The binder covers a stretch of β-strands and their connecting turn near the N-terminus of a DUF1805 domain-containing protein from Archaeoglobi, and reaches toward a neighbouring loop and helix. This surface mixes acidic side chains, lysines, hydrophobic residues and exposed backbone.

Target sequence: MLFQNKFMIEVEMLDVGGKKLLGLKVDLPNAPLLLLIHERLVVGCGYISVEAMEKVGNAACVVRGVRGFQDVSSAEIAELTSKAEELGVRRGMKVEEALEML

The starting binder is an antibody Fv: VH: QVQLVESGGGVVRPGRSLRLSCAASGFTFSNHNMNWVRQAPGKGLEWVAYISKDGSSKYYRDSVKGRFTISRDDSKNTLYLQMNSLRTEDTAVYYCARYIRMVIRFGQPEIETTVWGLGTTVTVSS VL: DIVMTQSPLSLSVTPGEPASISCRSSQSLPEILGYNFVDWYLQKPGHSPQLLIYLASNRDSGVPDRFSGSGSGTEYTLKISRVEAEDVGVYYCMQTGEIPYTFGQGTKLEIK

Predicted starting complex, target first:
Amino acid sequence: MLFQNKFMIEVEMLDVGGKKLLGLKVDLPNAPLLLLIHERLVVGCGYISVEAMEKVGNAACVVRGVRGFQDVSSAEIAELTSKAEELGVRRGMKVEEALEML
Amino acid sequence: QVQLVESGGGVVRPGRSLRLSCAASGFTFSNHNMNWVRQAPGKGLEWVAYISKDGSSKYYRDSVKGRFTISRDDSKNTLYLQMNSLRTEDTAVYYCARYIRMVIRFGQPEIETTVWGLGTTVTVSS
Amino acid sequence: DIVMTQSPLSLSVTPGEPASISCRSSQSLPEILGYNFVDWYLQKPGHSPQLLIYLASNRDSGVPDRFSGSGSGTEYTLKISRVEAEDVGVYYCMQTGEIPYTFGQGTKLEIK
């Protein structure tokens, strides 16, 4: 099937910072939607609203400029919720460093 | 047929070095994180080291950190363990292992389960 | 480090009878979107370990349906509904929720 789109939604088991995660990648016309889901922390790409995550009480942080799961682990945290801050997550940390602390 | 075959074990005195190799076949080696696990004579299994599929992340059990180095060469489908400053407590059968990889894509689920190597024996004695 | 504690450490079973092996973790292990990160292995005498159950409850290909796994949080169980002679060996649980990955001490299963 030469013209079938093989990847619209992908879920993958990942290890980042020594922690098990599930990664979600949704292909979009330009940049993909990316989430890394740990039991205690959610890492999102630039599409993710920290304000919305804060309102519902998630421990969440956002990185920018990522196109795949591997990019996320080395990316620097740009924004985070108060619950993520309680876990020790800080603006400017690499995602791998933040997950390693948990 | 998925297969992992270790080599490089032997008998050495404390303080010496060995390099273990693990030849992989029957799967796409570059898609997988890889591990070393050891088993001392008459004892249980003990995880030793991990390397991510792109080689960017390496983790070690505390007792080998600073002495052992895990590495991979994807062009040769080979995993390595460099063991320096060997101690008698490092005596074990060493296995390489491919743990579970789960990728679920729209229309194409892919789950590749754990495979263990055959093992190679390292004996550290004076 | 997460300690995995198996019970019993050995058991002797009459062929055809059930067996149950438990594994307790020193802290709650992650459950992510229904996945529990505990695997079970059998090491037959003189052999490498072989996978039986992955992600707490899924049988690997070729594993007989008399083997089943369950659990979440801190408690995980491997059950064999009817033990056969070929089931002899040492059973290990392993957590993969965080590094360092850790194994239980092993449970030696023998035929009575």

Both the structures and the effects on binding described here come from computation, not measurement. Numbering runs sequentially along each chain, and residues not labelled heavy-chain or light-chain belong to the target. Each candidate is built on, and compared with, the best design so far, called the template.

## Candidate 1

The heavy chain takes arginine in place of Asn33 and leucine in place of Arg105, residues that bond to target Asp15 and Glu10, respectively. The light chain takes valine in place of Glu31, whose backbone bonds to target Glu39, and leucine in place of Ile32, which rests near target Leu22.

This binder is predicted to engage the target less tightly than the template does. No reliable arrangement of the complex emerges, leaving the cause open.

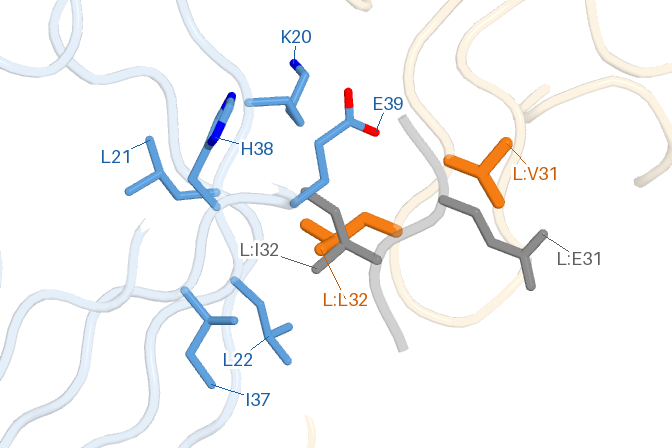
Leucine in place of light-chain Ile32 and valine in place of light-chain Glu31 (old side chains gray, new orange), with target Leu21, Leu22, Ile37 and Glu39 among the residues in blue. These views use one predicted model apiece and draw its polar contacts as dashes; the text counts only contacts that most of the models share.

## Candidate 2

Serine goes in place of light-chain Thr96, which only grazes Lys20. Of the two designs, the better predicted binder is the variant, which becomes the template.

The serine merely brushes Asp15 and Lys20, but heavy-chain Tyr50 gains a hydrogen bond to Asp15 and light-chain Tyr101 gains one to Lys20, while heavy-chain Ser57 loses its bond to Glu96. The benefit probably comes through these neighbours resettling.

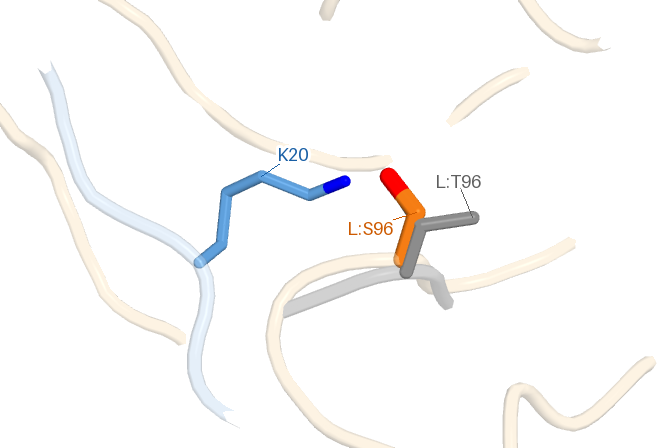
Serine in place of light-chain Thr96, with target Lys20.

## Candidate 3

Methionine goes in place of heavy-chain Arg105, the salt-bridge partner of Glu10, and tyrosine in place of light-chain Pro30, which leans on Glu39. The swaps render the modelled binder less sticky toward the target.

Methionine lies against Met8, and tyrosine against His38 and Glu39. Giving up the charge pair may be the cost, though neither swap is isolated.

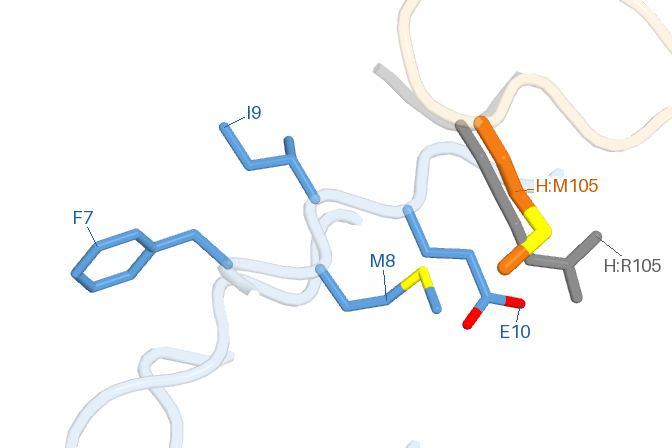
Methionine in place of heavy-chain Arg105, with target Phe7 through Glu10.

## Candidate 4

Arginine stands in place of heavy-chain Tyr50, which hydrogen-bonds to Asp15, and asparagine in place of light-chain Glu31, whose backbone bonds to Glu39. Predicted engagement is looser than the template's.

Asparagine keeps the backbone bond. Arginine touches Asp15 but forms neither a hydrogen bond nor a salt bridge, suggesting that opposite charge is of little use without suitable geometry.

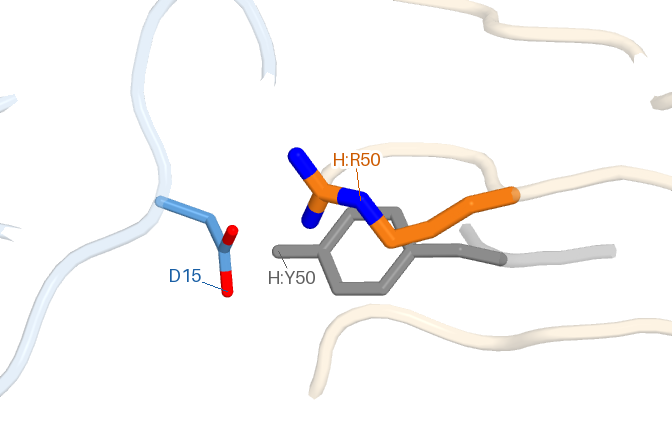
Arginine in place of heavy-chain Tyr50, with target Asp15.

## Candidate 5

Isoleucine goes in place of heavy-chain Met102, a CDR-H3 residue that lies against Met13 and pairs with its backbone. Between template and variant, the prediction favors the template.

Both interactions survive, but contacts shift elsewhere: heavy-chain Arg101 gains a salt bridge to Glu12, while heavy-chain Tyr50 loses its Asp15 bond and heavy-chain Ile100 leaves Met13. The branched side chain may nudge the loop unfavorably in this setting.

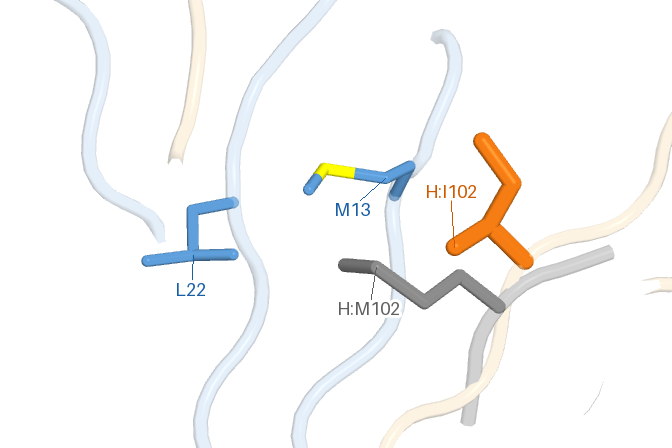
Isoleucine in place of heavy-chain Met102, with target Met13 and Leu22.

## Candidate 6

Tryptophan goes in place of heavy-chain Tyr59, which covers the Gly17–Gly18 turn. The light chain takes phenylalanine in place of Ile32 (against target Leu22), isoleucine in place of Leu55 (grazing target Met13) and phenylalanine in place of Tyr101 (bonded to target Asp15 and Lys20).

Together they are predicted to make the binder far less sticky. The complex cannot be placed reliably, so crowding by larger rings and loss of hydroxyl groups are only possible explanations.

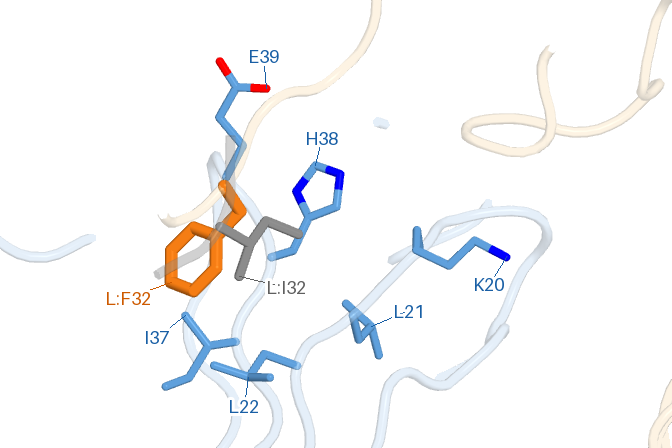
Phenylalanine in place of light-chain Ile32, with target Leu21, Leu22, Ile37 and Glu39.

## Candidate 7

Glutamine goes in place of light-chain Pro30, which rests on Glu39. This binder is expected to hold the target less tightly than the template does.

Glutamine keeps that contact and adds a hydrogen bond to the Lys20 backbone. Among other shifts, heavy-chain Tyr50 loses its bond to Asp15 and heavy-chain Tyr59 its bond to Gly18, so distant losses may outweigh the gains.

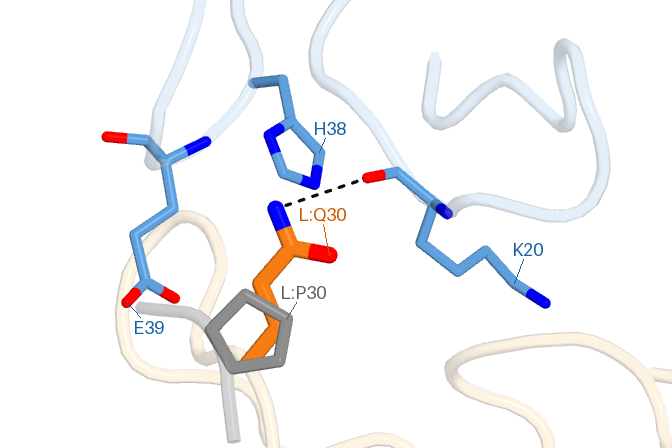
Glutamine in place of light-chain Pro30, with target Lys20, His38 and Glu39.

## Candidate 8

Glutamine stands in place of heavy-chain Glu110, which has no persistent contact with the target. The template is by far the better predicted binder of the pair.

Glutamine also stays clear of the target, and heavy-chain Ile100 leaves Met13. The contacts do not explain so large a drop.

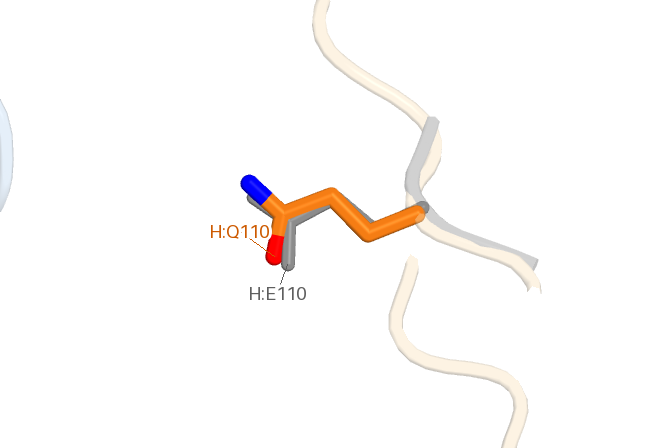
Glutamine in place of heavy-chain Glu110, with no target residue close enough to draw.

## Candidate 9

Tryptophan goes in place of heavy-chain Arg105, paired with Glu10, and phenylalanine in place of light-chain Leu33, which touches Leu22. The modelled binder is about as sticky as before, and the template stays.

Tryptophan meets Phe7, the new phenylalanine meets Ile37, and heavy-chain Phe106 settles on Met8. These hydrophobic contacts may offset the lost salt bridge.

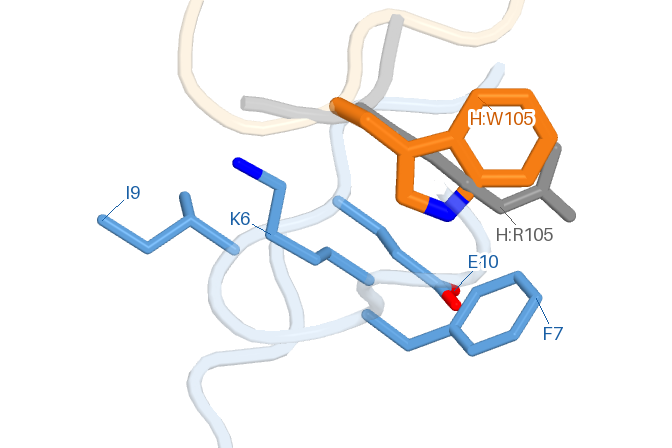
Tryptophan in place of heavy-chain Arg105, with target Lys6, Phe7, Ile9 and Glu10.

## Candidate 10

The heavy chain takes glutamine in place of Ser52 and phenylalanine in place of Gln108, neither in steady contact, and arginine in place of Lys53, which pairs with target Glu12. Serine goes in place of light-chain Ile99, which covers Gly18 and bonds to its backbone.

Predicted engagement is far weaker than the template's. Without a trustworthy model of the complex, no single swap can be blamed.

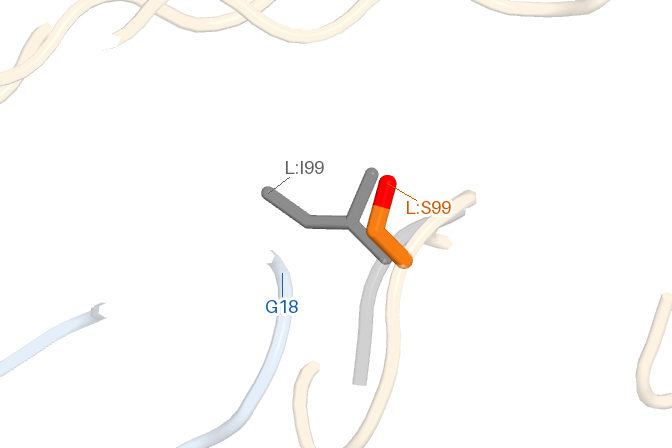
Serine in place of light-chain Ile99, with target Gly18.

## Candidate 11

The heavy chain takes arginine in place of Ser52 (no lasting contact), isoleucine in place of Met102 (against target Met13) and histidine in place of Phe106 (backbone-paired with target Ile9). Glutamine goes in place of light-chain Pro30, beside Glu39. The better predicted binder is the variant, and all four swaps enter the template.

Arginine hydrogen-bonds to Ser73 and the Asp15 backbone and forms a salt bridge with Glu96. Isoleucine keeps the Met13 contacts, histidine only brushes Ile9, and glutamine bonds to the Lys20 backbone. The isoleucine and glutamine each fare worse alone, so arginine, long enough to link strand and helices, is a plausible but unproven source of the gain.

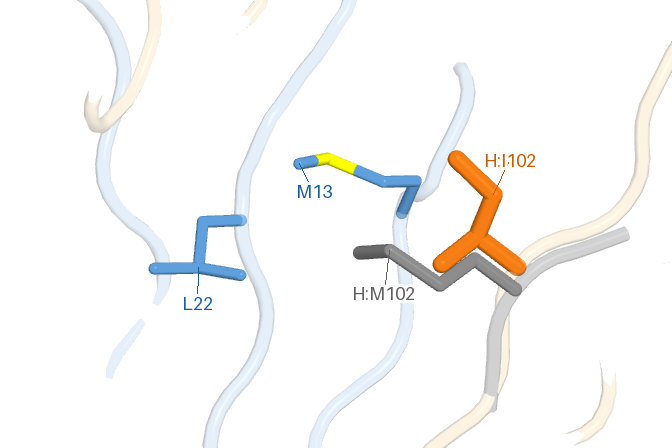
Isoleucine in place of heavy-chain Met102, with target Met13 and Leu22.

## Candidate 12

The heavy chain takes glutamine in place of Arg52 (paired with target Glu96), leucine in place of Ile102 (against target Met13) and phenylalanine in place of His106 (brushing target Ile9). Histidine goes in place of light-chain Tyr101, bonded to Lys20.

These swaps render the binder far less sticky in prediction, and its position on the target is uncertain. Neutral glutamine cannot keep the salt bridge, which may contribute.

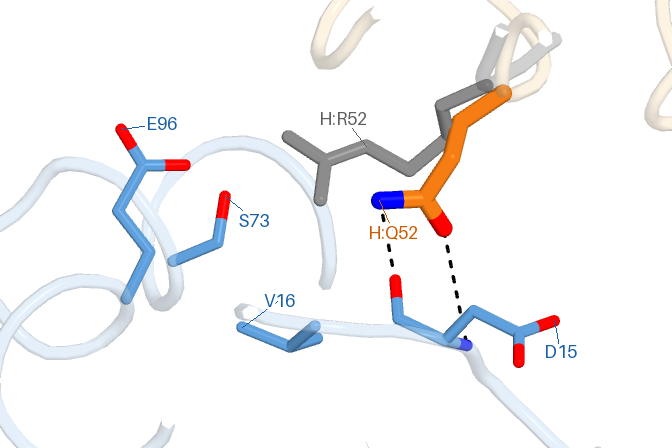
Glutamine in place of heavy-chain Arg52, with target Asp15, Val16, Ser73 and Glu96.

## Candidate 13

The heavy chain takes arginine in place of Tyr50 (bonded to target Asp15) and leucine in place of Tyr59 (over the glycine turn). It also takes arginine in place of Ile102 and valine in place of Ile104, backbone partners of target Met13 and Val11.

This binder is predicted to engage far less tightly than the template. No dependable complex results, though disturbing both tyrosines and the paired strand together is plausibly costly.

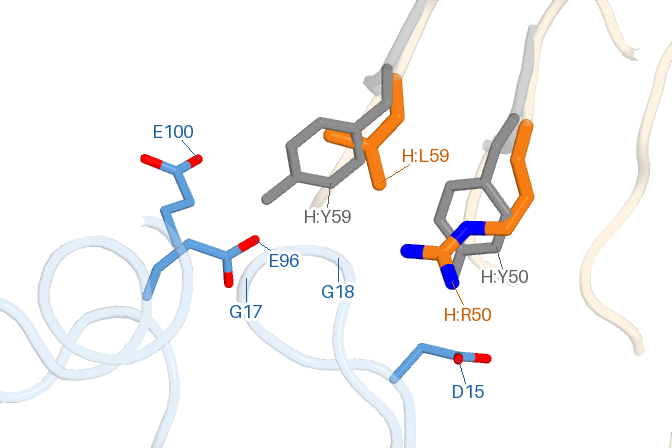
Leucine in place of heavy-chain Tyr59 and arginine in place of heavy-chain Tyr50, laid onto the template's pose, with target Asp15, Gly17, Gly18, Glu96 and Glu100.

## Candidate 14

The heavy chain takes serine in place of Tyr99 and arginine in place of Pro109, neither of which touches the target consistently. Of the two designs, the variant is the better computed binder and becomes the template.

The new residues make no lasting contact either, and light-chain Tyr35 leaves Met13. Contacts do not explain the gain, which might reflect the shape or flexibility of CDR-H3.

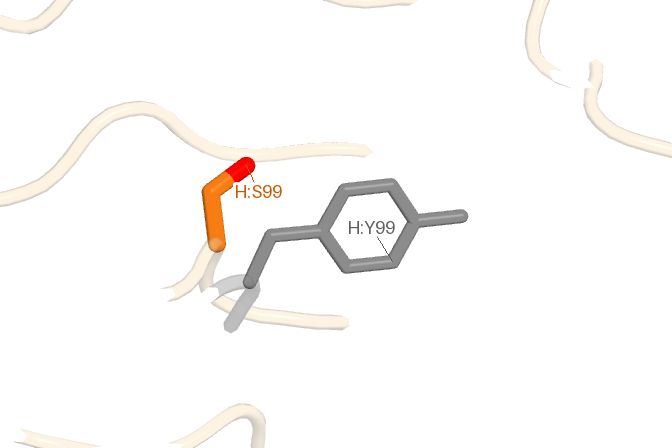
Serine in place of heavy-chain Tyr99, with no target residue close enough to draw.

## Candidate 15

Methionine goes in place of heavy-chain His106, which now rests against Met8. The swap makes the modelled binder far less sticky.

Methionine still touches Met8, and heavy-chain Arg105 gains contact with Glu10, but heavy-chain Ile104 no longer nestles against Val11. The loop may sit less well, though these modest changes hardly account for the size of the loss.

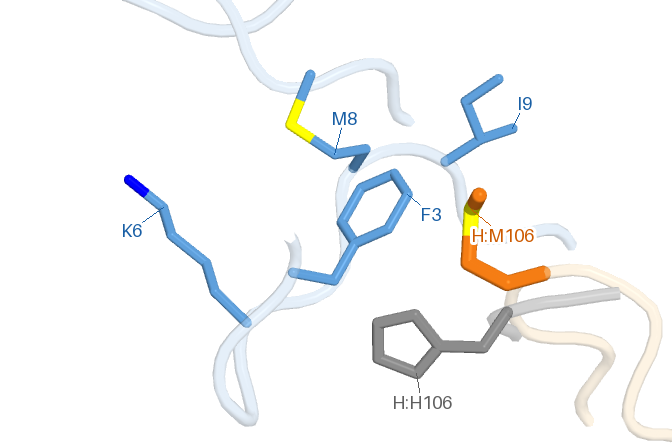
Methionine in place of heavy-chain His106, with target Phe3, Lys6, Met8 and Ile9.

## Candidate 16

The heavy chain takes phenylalanine in place of Tyr59 (bonded to target Gly18, Glu96 and Glu100) and arginine in place of His106 (against target Met8). The light chain takes isoleucine in place of Ser96 and tyrosine in place of Gly97, both bonded through their backbones to target Lys20. Predicted engagement is about as tight as before, and the template stays.

Phenylalanine covers the turn without hydrogen bonds, and arginine skims Met8 and Ile9. Isoleucine keeps its backbone bond, while tyrosine trades Lys20 for a bond to Glu39. Gains and losses may cancel.

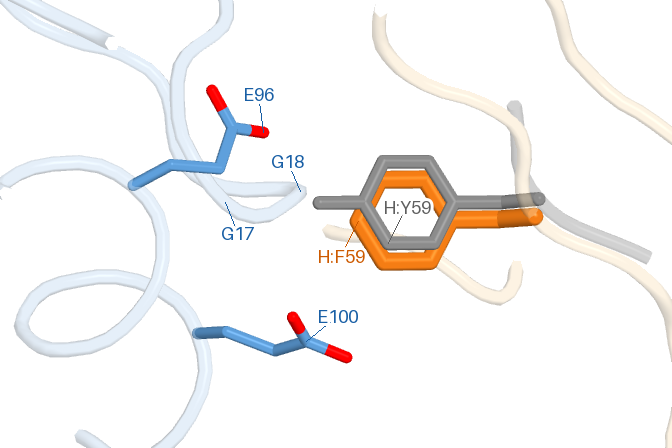
Phenylalanine in place of heavy-chain Tyr59, with target Gly17, Gly18, Glu96 and Glu100.

## Candidate 17

Threonine stands in place of heavy-chain Arg105, which touches Met8 and pairs with Glu10. The better predicted binder is the template.

Threonine keeps the Met8 contact, but is short and uncharged. The lost salt bridge, with nothing gained to offset it, is the likely cause.

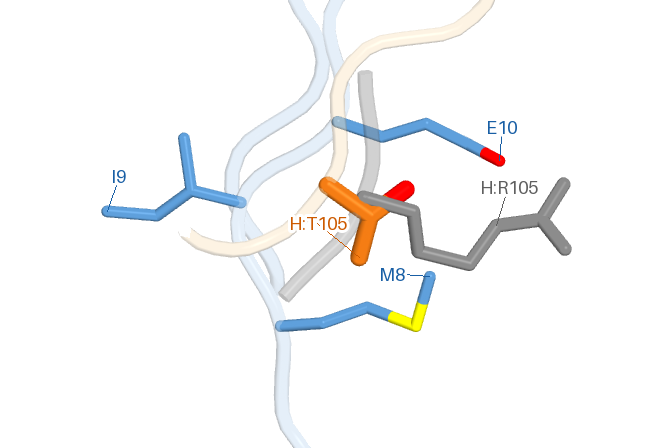
Threonine in place of heavy-chain Arg105, with target Met8, Ile9 and Glu10.

## Candidate 18

Valine goes in place of light-chain Ile32, which lies against Met13, Lys20, Leu21 and Leu22. Predicted stickiness is about the same, and the template stays.

Valine loses touch with Leu21 but keeps the rest, suggesting that a slightly smaller hydrophobic side chain suffices.

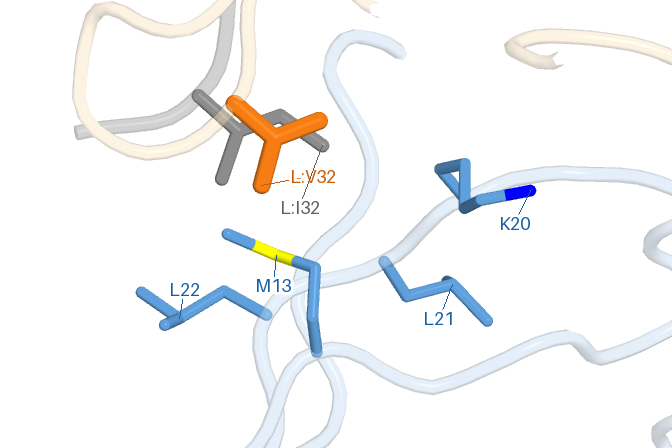
Valine in place of light-chain Ile32, with target Met13, Lys20, Leu21 and Leu22.

## The resulting design and the target's preferences

The best design overall is candidate 14: VH: QVQLVESGGGVVRPGRSLRLSCAASGFTFSNHNMNWVRQAPGKGLEWVAYIRKDGSSKYYRDSVKGRFTISRDDSKNTLYLQMNSLRTEDTAVYYCARSIRIVIRHGQREIETTVWGLGTTVTVSS VL: DIVMTQSPLSLSVTPGEPASISCRSSQSLQEILGYNFVDWYLQKPGHSPQLLIYLASNRDSGVPDRFSGSGSGTEYTLKISRVEAEDVGVYYCMQSGEIPYTFGQGTKLEIK

It carries heavy-chain Arg52, Ser99, Ile102, His106 and Arg109, and light-chain Gln30 and Ser96. It is predicted to bind far better than the start, with moderate confidence in the modelled interface.

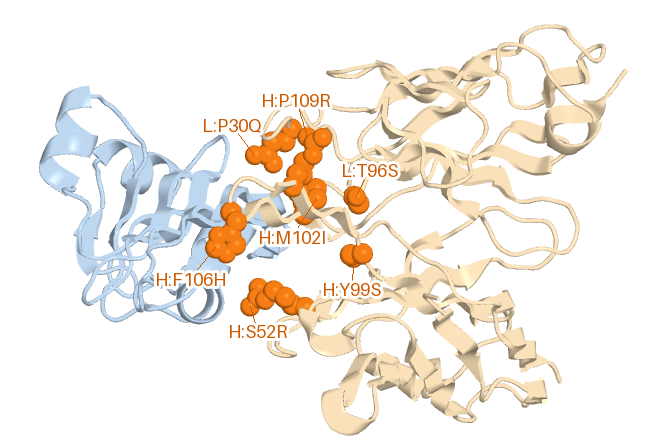
The final complex, with the target pale blue, the binder pale orange and side chains that differ from the start as orange spheres.

The predictions favor a CDR-H3 that pairs with the target's strand, the backbones of heavy-chain Ile102 and Ile104 bonding to target Met13 and Val11. Beside them, heavy-chain position 105 prefers arginine to threonine, probably for its salt bridge with Glu10, and heavy-chain position 106 strongly prefers histidine to methionine.

Facing the other acidic residues, the favored design has long, positive side chains at heavy-chain positions 52 and 53, reaching Glu96 and Glu12, and heavy-chain Tyr50 bonding to Asp15. A tyrosine ring, or perhaps phenylalanine, at heavy-chain position 59 covers the glycine turn. The light chain supplies medium-sized hydrophobic residues at 32 and 33 against target Leu22, while its Tyr101 and CDR-L3 backbone hold target Lys20 and Gly18.

The predictions argue against neutralizing heavy-chain Glu110 or dropping the Glu10 salt bridge without compensation. Less certainly, they disfavor arginine at heavy-chain position 50 and replacing light-chain Tyr101, both seen only in combinations. They favor judging swaps in context, since residues that make no steady contact with the target can still matter greatly.